# Minibinder variants against the Stress responsive A/B Barrel Domain

The target is the Stress responsive A/B Barrel Domain from Pseudobutyrivibrio.

Target sequence: MVKHIIIWTLQDKCFGPNLVTIKENMKSRLEALNGQIPGLQSIEVHTDCFSSSNGDVVMEAVFDDEDAVKSYKQNELRLEATKDVVVPFVDTTTHVEFEL

Starting binder sequence: SQKVHQEVKKGESMSIDFDPKKFNKESDDFPDKIVDYLNKFFKEKSGENLSKEDIEEIKRAIEEYRNKGFSVIIIFMFAFQMMVEVYRRKQ

Predicted structure:
């Protein structure tokens, strides 16, 4: 099994009254991928990582193997989920992959 | 060891090797050891040490993440991200 962890920071425009909604939409849309993508064992998103002033979002995902990770990155459901609720808001991405 | 990779939207990237097994989250000096490791990398890239203010800010964040129960690797990823932001402000 392979673990994939991503930490996103958010663009400056996100730090206003909509921050909680933006983070909750990211969590909801990404976690809805559970049970929908071949080789995805689990995906969990954390939006309360810091004090209330932080805009970081953590994604932890577990896959069957490295090929499942590669297929996930090209999967149409994943691409659609990230296109509207992740990509427009992300500033930086930090990630790691490792075998469990 | 793990290769932690950080990207910004416009294609700049930074990578650091990190072995979670060399760090004990339960030790009193855990924040110090993480920052010491990051500061060596920062000095290699920038030619100077992290400021005292930046070191203290990163240590406070590490403590918060430890208190929330995050794993060593996730704590390191957050701290690395903070260090990369400091590095980029100096460019």
């Amino acid at each position: 099994m392979v673990k994939h962890i991503i930490i996103w920071t958010l663009q400056d425009k996100c730090f206003g009254p909509n921050l909680v909604t933006i983070k909750e939409n990211m969590k909801s849309r990404l976690e809805a991928l559970n049970g929908q993508i071949p080789g995805l064992q689990s995906i969990e998103v954390h939006t309360d990582c810091f004090s209330s002033s932080n805009g970081d979002v953590v994604m932890e995902a577990v896959f069957d193997d490295e090929d499942a990770v590669k297929s996930y990155k090209q999967n149409e459901l994943r691409l659609e989920a990230t296109k509207d609720v992740v990509v427009p808001f992300v500033d930086t991405t930090t990630h790691v992959e490792f075998e469990l | 060891s793990q290769k932690v990779h950080q990207e910004v939207k416009k294609g700049e990237s930074m990578s650091i090797d990190f072995d979670p097994k060399k760090f004990n989250k339960e030790s009193d000096d855990f924040p110090d050891k993480i920052v010491d490791y990051l500061n060596k990398f920062f000095k290699e890239k920038s030619g100077e040490n992290l400021s005292k203010e930046d070191i203290e800010e990163i240590k406070r964040a590490i403590e918060e993440y430890r208190n929330k129960g995050f794993s060593v690797i996730i704590i390191f990823m957050f701290a690395f991200q903070m260090m990369v932001e400091v590095y980029r402000r100096k460019q």

All structures and binding outcomes described here are computed predictions, and none comes from an assay.

## The binder's third helix and its neighbors

The first variant is I74V+F80G, with both mutations in the binder's third helix. Ile74 rests on target Ile5 and Glu60, while Phe80 only grazes target Thr94. Calculations indicate that the pair strongly disfavors complex formation, so the starting design remains the parent sequence. Val74 keeps the Ile5 contact but loses Glu60, and Gly80 has no lasting partner. Valine may underfill the site and glycine may loosen the helix, but their effects are not separated.

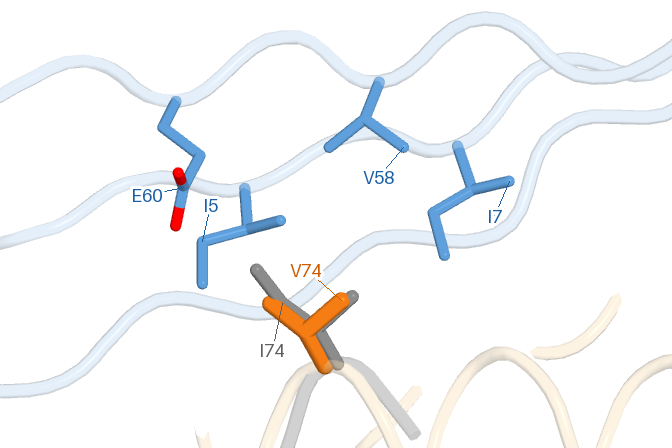
Close-up of I74V with target Ile5, Ile7, Val58 and Glu60, showing the old side chain in gray, the new one in orange and target residues in blue. Each close-up shows one of several predicted models, with close polar atoms joined by dashes; the text counts only contacts that most of the models share.

In H5L+K9W+M77H, binder His5 starts out paired with the backbone of target His95, and Lys9 brushes target Gln11, Val90 and Asp91. Binder Met77 lies across a patch of target strand residues: Ile5, Ile7, Thr94, His95 and Val96. Predicted binding falls far behind that of the parent sequence, and no reliable bound structure emerges. A polar imidazole plausibly suits this largely nonpolar patch poorly, although the other mutations may contribute.

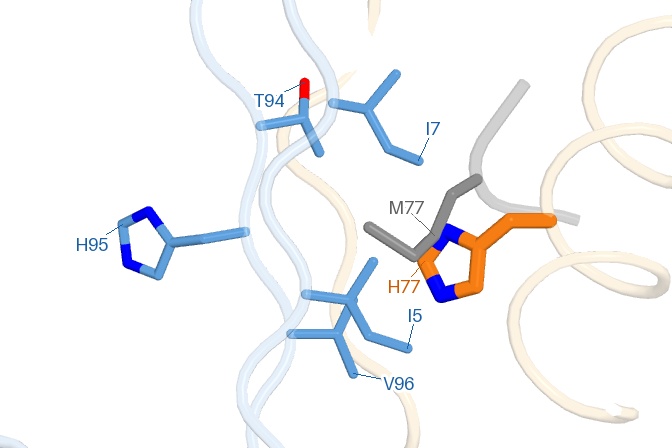
M77H beside target Ile5, Ile7, Thr94, His95 and Val96.

K9N+Y65G+Q81A replaces the lightly engaged Lys9, along with Tyr65, which leans on target Phe50, and Gln81, which meets target Thr9. Following these mutations, the complex is predicted to be more stable, and the variant becomes the parent sequence. The new residues touch little: Gly65 skims Phe50, Ala81 skims target Thr94, and Asn9 has no regular partner. However, binder Lys68 gains a salt bridge to target Asp48 and a hydrogen bond to the Cys49 backbone, and binder Glu64 settles against target Ser51. Removing bulk may let the second helix sit better on this target loop.

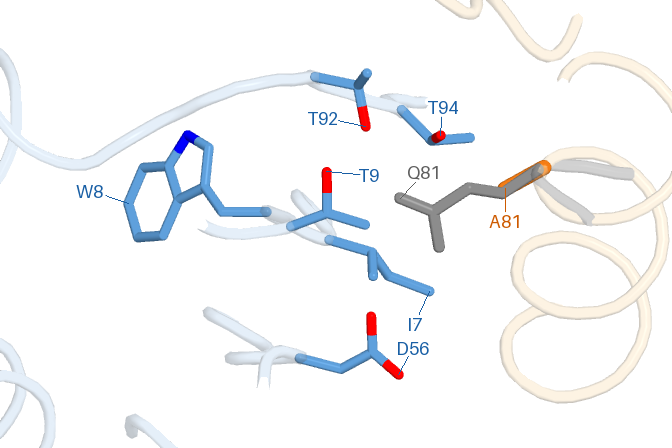
Q81A with target residues including Ile7, Thr9 and Thr94.

Q6Y+M77A enlarges Gln6, which lies loosely along target Thr92 to Thr94, and truncates Met77 over the Ile5 and Ile7 patch. The result is a large predicted loss for binding. Ala77 scarcely reaches the target, and Tyr6 lies on target Val96. The binder's first strand slips by two residues, pairing His5 with target Glu97 and Glu7 with target His95. Loss of the methionine as an anchor could permit this slip.

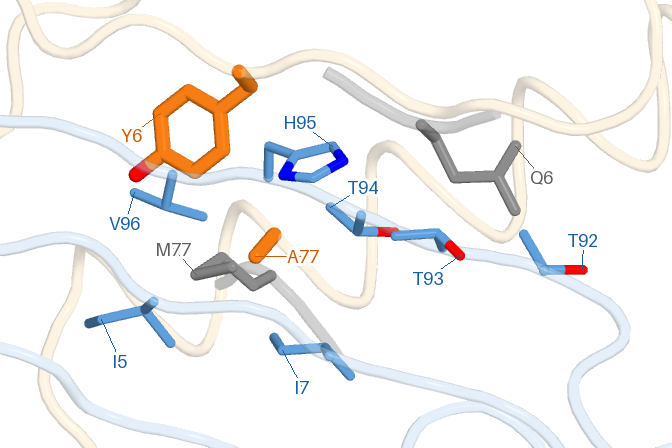
M77A and Q6Y with target Ile5, Ile7 and Thr92 through Val96.

E7N+M77Q alters Glu7, whose backbone pairs with target Thr93, and again replaces Met77 on the nonpolar patch. According to the calculations, this greatly disfavors association, and the binder cannot be placed with confidence. Glutamine approaches methionine in length, but burying its amide among nonpolar side chains probably costs hydrogen bonds to water. Asparagine may also weaken the strand.

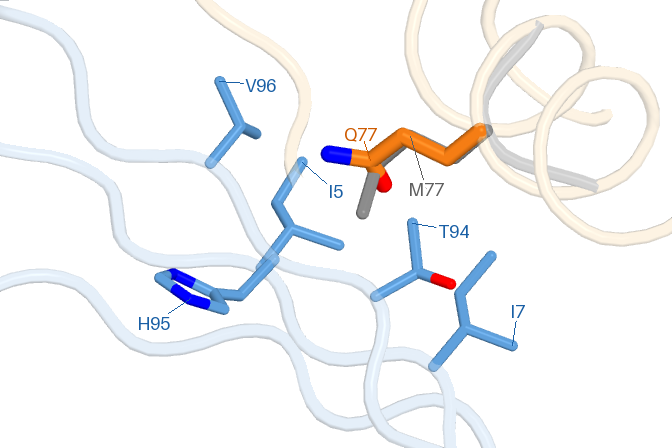
M77Q, with the variant laid onto the earlier design's pose, near target Ile5, Ile7 and Thr94 through Val96.

V4R+F78A+F80K removes three nonpolar side chains. Val4 contacts target Val96, Phe78 sits against target Ile7, Phe50 and Asp56, and Phe80 just reaches target Thr94. Modelled binding trails that of the parent sequence by a wide margin, with no dependable pose to inspect. Alanine likely leaves a gap, and the new positive charges may be poorly accommodated, but no single cause is isolated.

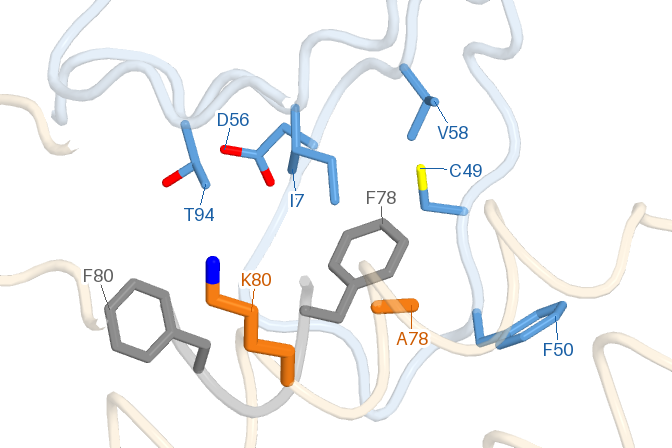
F78A and F80K with target residues including Ile7, Phe50, Asp56 and Thr94.

H5Y+E64L+M77F changes His5 opposite target His95, Met77 on its patch, and Glu64, which contacts target Phe50 and hydrogen bonds to Ser51. With these mutations the computed complex is much less stable, and its geometry is uncertain. Leucine cannot make the glutamate's hydrogen bonds, and a rigid phenyl ring may fit poorly where methionine can bend.

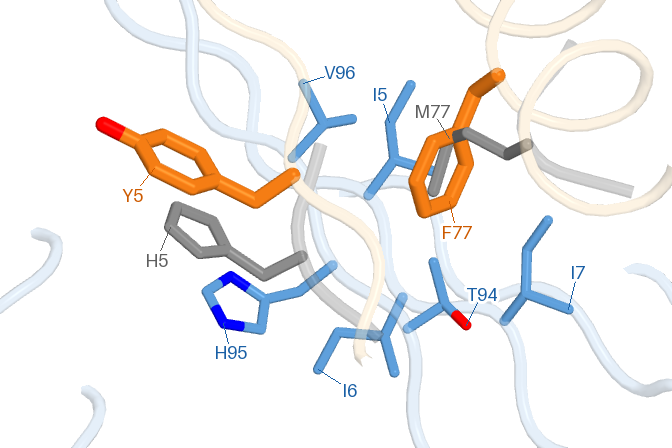
M77F and H5Y with target Ile5 through Ile7 and Thr94 through Val96.

## The target's Phe50 loop and the adjoining sheet

G65S+K68G changes Gly65, marginally in contact with target Phe50, and Lys68, which bonds to target Asp48 and Cys49. The pair makes little difference to predicted binding and is not carried forward. Ser65 meets Phe50, Gly68 makes no sustained contact, and binder Glu64 trades some Ser51 contacts for a hydrogen bond to target Ser52. Either the salt bridge contributes little, as is common for exposed charges, or the new contacts offset its loss.

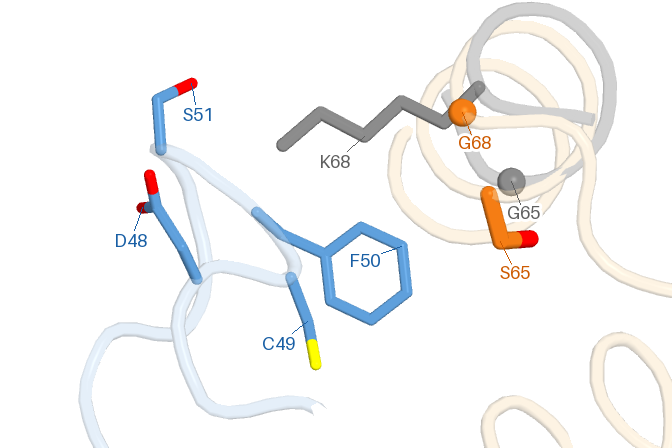
K68G and G65S beside target Asp48, Cys49, Phe50 and Ser51.

V8Y+M77W puts aromatic rings at Val8, which has no steady partner in this parent sequence, and at Met77, over target Ile5 and Ile7. Calculations indicate that complex formation is heavily disfavored, and they yield no trustworthy pose. Tryptophan is largely nonpolar, so its size and shape may be the problem, though Tyr8 cannot be excluded.

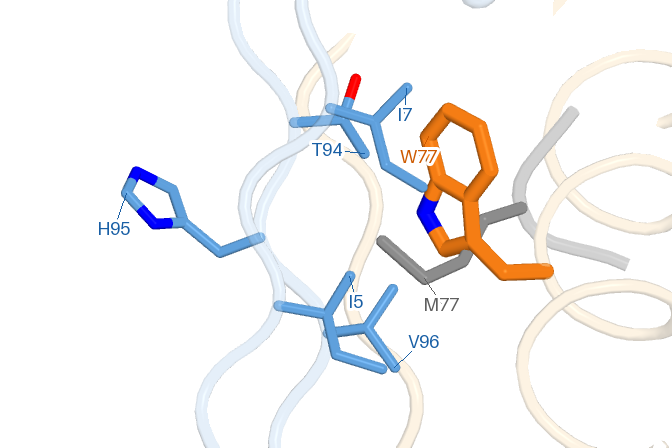
M77W among target Ile5, Ile7, Thr94, His95 and Val96.

E64D+K68T+M77Q shortens the two binder side chains that bond to target Asp48, Cys49 and Ser51, and replaces Met77 on the sheet. Expected binding lies far below that of the parent sequence, again without a well-defined complex. The shorter residues may fail to reach the loop, compounding the likely cost of a polar group at position 77.

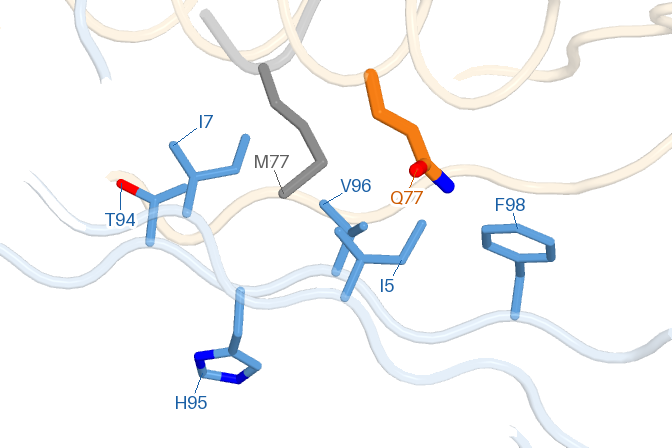
M77Q with target Ile5, Ile7, Thr94 through Val96 and Phe98.

H5T+F78M exchanges His5, paired with target His95, and Phe78, which touches target Ile7, Phe50 and Asp56. After this change the modelled complex is more stable, and the variant becomes the parent sequence. Thr5 preserves both the backbone pairing and the packing. Met78 keeps Ile7 and Phe50 and reaches target Asn54 in place of Asp56. Threonine's preference for strands, methionine's flexibility, or both could account for the gain.

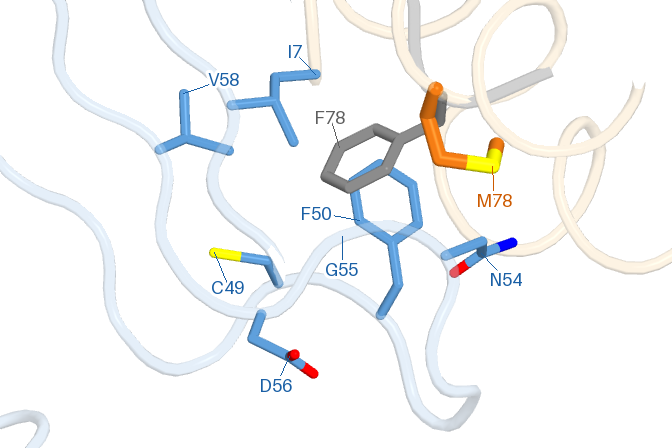
F78M with target residues including Ile7, Phe50, Asn54 and Asp56.

## The paired strands and the nonpolar patch

Q6Y+E7A changes Gln6, now resting on target Thr94, and Glu7, which pairs with target Thr93 and also hydrogen bonds to His95. The predicted effect on binding is negligible, and the parent sequence is retained. Tyr6 lies against target Thr92, while Ala7 loses the His95 bond but keeps the pairing. This stretch appears to rely more on its backbone than on particular side chains.

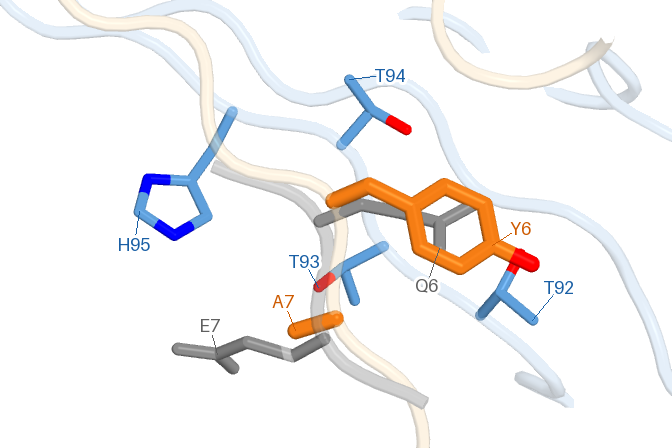
E7A and Q6Y alongside target Thr92 through His95.

E7A+F70H+M77I combines the same Glu7 truncation with changes to Phe70, which touches target His46, Cys49 and Phe50, and to Met77 on the patch. The calculations show binding to be strongly disfavored. Ile77 retains most of the patch but loses target His95. His70 holds only Cys49, adding a hydrogen bond to its backbone, and binder Lys68 loses its salt bridge. Because E7A is tolerated alongside Q6Y, reduced packing at position 70 or 77 is the likelier cause.

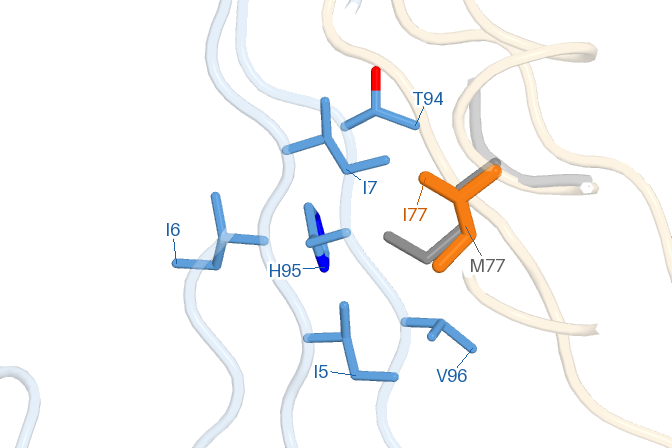
M77I against target Ile5 through Ile7 and Thr94 through Val96.

In K3L+V4D+G65M, the outgoing Val4 sits on target Val96, while Lys3 brushes target His95 and Val96 and Gly65 brushes target Phe50. Predicted binding is far weaker than that of the parent sequence. The binder shifts, separating its Thr5 from target His95 and its Gln2 from target Phe98, and Leu3 and Asp4 make only glancing contacts. Met65 gains target Cys49 and Phe50, evidently without compensating. Aspartate, charged and poorly suited to strands, may disrupt the pairing, or bulk at position 65 may displace the binder.

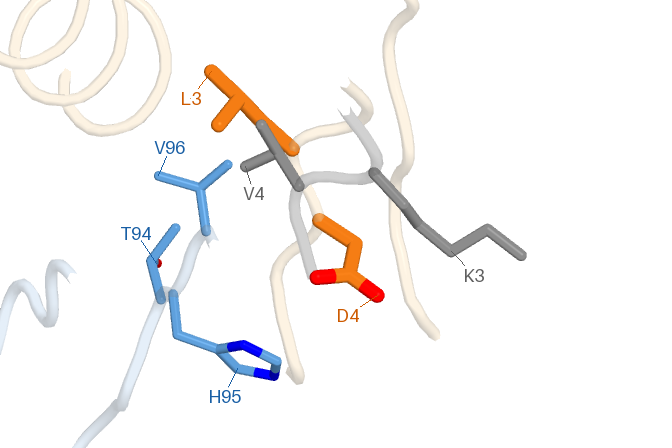
V4D and K3L near target Thr94, His95 and Val96.

M77S+M78H makes both methionines polar, the first on the patch and the second against target Ile7, Phe50 and Asn54. The resulting complex is predicted to be far less stable. Ser77 hardly touches the sheet. His78 keeps Phe50 and hydrogen bonds to target Asp56 but leaves Ile7, and binder Lys68 loses its salt bridge. The new hydrogen bond apparently cannot repay the lost nonpolar packing.

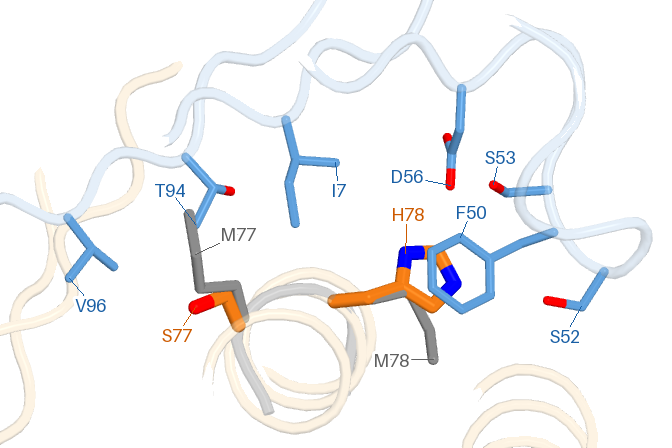
M78H and M77S with target residues including Ile7, Phe50, Asp56 and Val96.

## The binder's second helix and first strand

Q2L+E64F replaces Gln2, on target Phe98, and Glu64, which engages target Phe50 and Ser51. For predicted binding the change is essentially neutral, and it is not kept. Leu2 spans target Val96 and Phe98, and Phe64 lies on target Cys49 and Phe50. The Ser51 hydrogen bonds disappear, and binder Lys68 and Phe70 lose contacts with Cys49, so gains and losses may cancel.

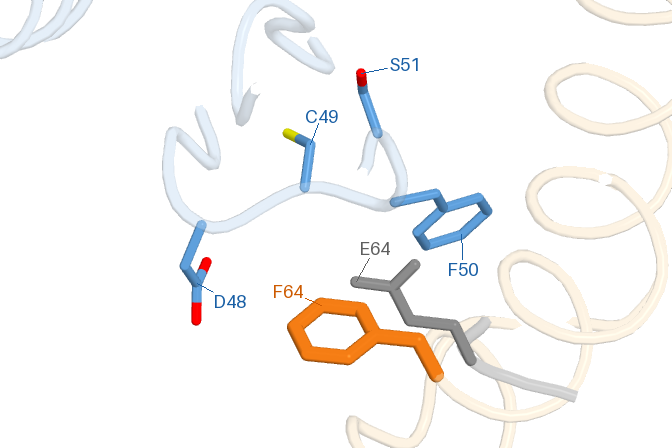
E64F beside target Asp48 through Ser51.

Q6F+E64Y places aromatic rings at Gln6, which contacts target Thr94, and at Glu64, the partner of target Ser51. Calculations indicate that the pair sharply disfavors complex formation, leaving no credible pose. Contacts do not explain this result, particularly as similar rings are tolerated at each position in other variants.

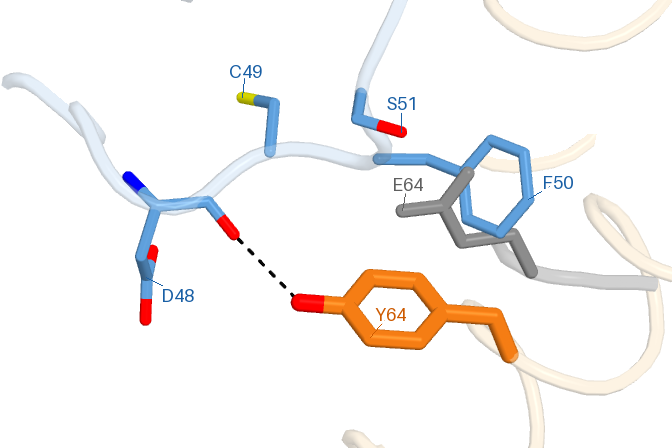
E64Y with target Asp48, Cys49, Phe50 and Ser51.

V8T+K68Y changes Val8, here touching target Thr92, and Lys68, which bonds to target Asp48 and the Cys49 backbone. Predicted binding surpasses that of the parent sequence, which this variant replaces. Tyr68 hydrogen bonds to target His46 and lies against both His46 and Cys49, while binder Phe70 gains target Val58. Thr8 only skims target Asp91 and Thr92. Tyrosine's combination of ring packing and a polar tip is the likelier source of the gain, although it is not tested alone.

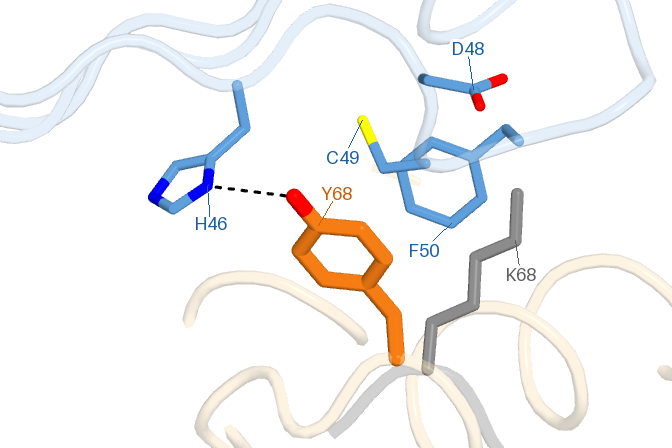
K68Y with target His46, Asp48, Cys49 and Phe50.

T5H+E64N restores histidine in place of Thr5, opposite target His95, and shortens Glu64 at target Phe50 and Ser51. Following these mutations, the modelled complex is about equally stable, and the parent sequence stands. His5 keeps the pairing, Asn64 retains only Phe50, and binder Asn9 gains a backbone hydrogen bond to target Asp91. The Ser51 bonds thus seem replaceable. The tolerance of histidine also hints that F78M matters more than H5T in their shared gain.

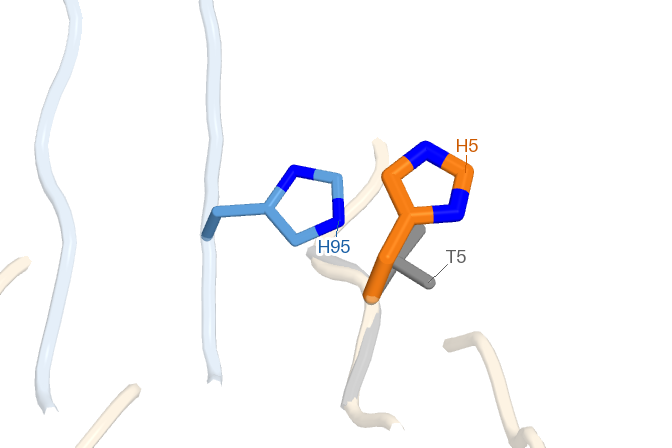
T5H next to target His95.

## The interface as a whole

The best design carries H5T+V8T+K9N+Y65G+K68Y+F78M+Q81A and is predicted to bind far better than the starting design, with a confidently modelled interface.

Final binder sequence: SQKVTQETNKGESMSIDFDPKKFNKESDDFPDKIVDYLNKFFKEKSGENLSKEDIEEIKRAIEEGRNYGFSVIIIFMMAFAMMVEVYRRKQ

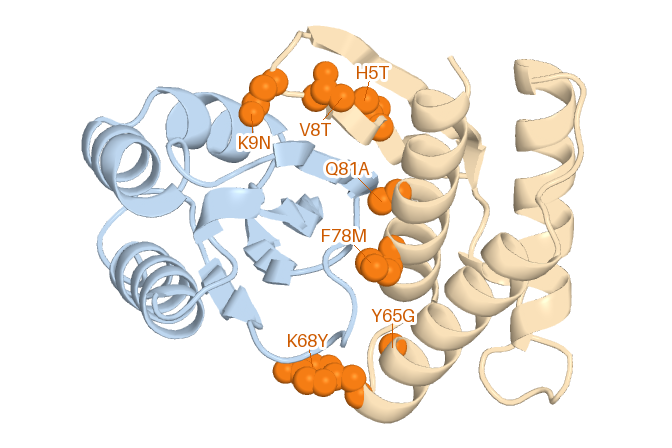
The whole final complex, with the target in pale blue, the binder in pale orange and side chains that differ from the start as orange spheres.

The predictions favor a nonpolar helix face on the target's sheet. Binder Met77 covers target Ile5, Ile7 and Thr94 through Val96, flanked by Ile74 on target Ile5, Val58 and Glu60, and by a flexible Met78 reaching from target Ile7 to the Phe50 loop. Every variant replacing Met77 fares far worse, whether the substitute is small, polar, branched or aromatic, although each also carries other mutations.

They also favor a binder strand held in register, with the backbones of positions 5 and 7 paired to target His95 and Thr93, and a nonpolar Val4 on target Val96. Side chains at positions 5 to 7 have some latitude. Around the target loop, the preferred binder has a small residue at 65, tyrosine at 68 against target His46, and phenylalanine at 70, while position 64 accepts some alternatives to glutamate.

The changes to avoid, as judged from combined mutations, are replacing Met77, shrinking position 74 or 78, and introducing polar or charged groups at binder positions 4, 70 or 78.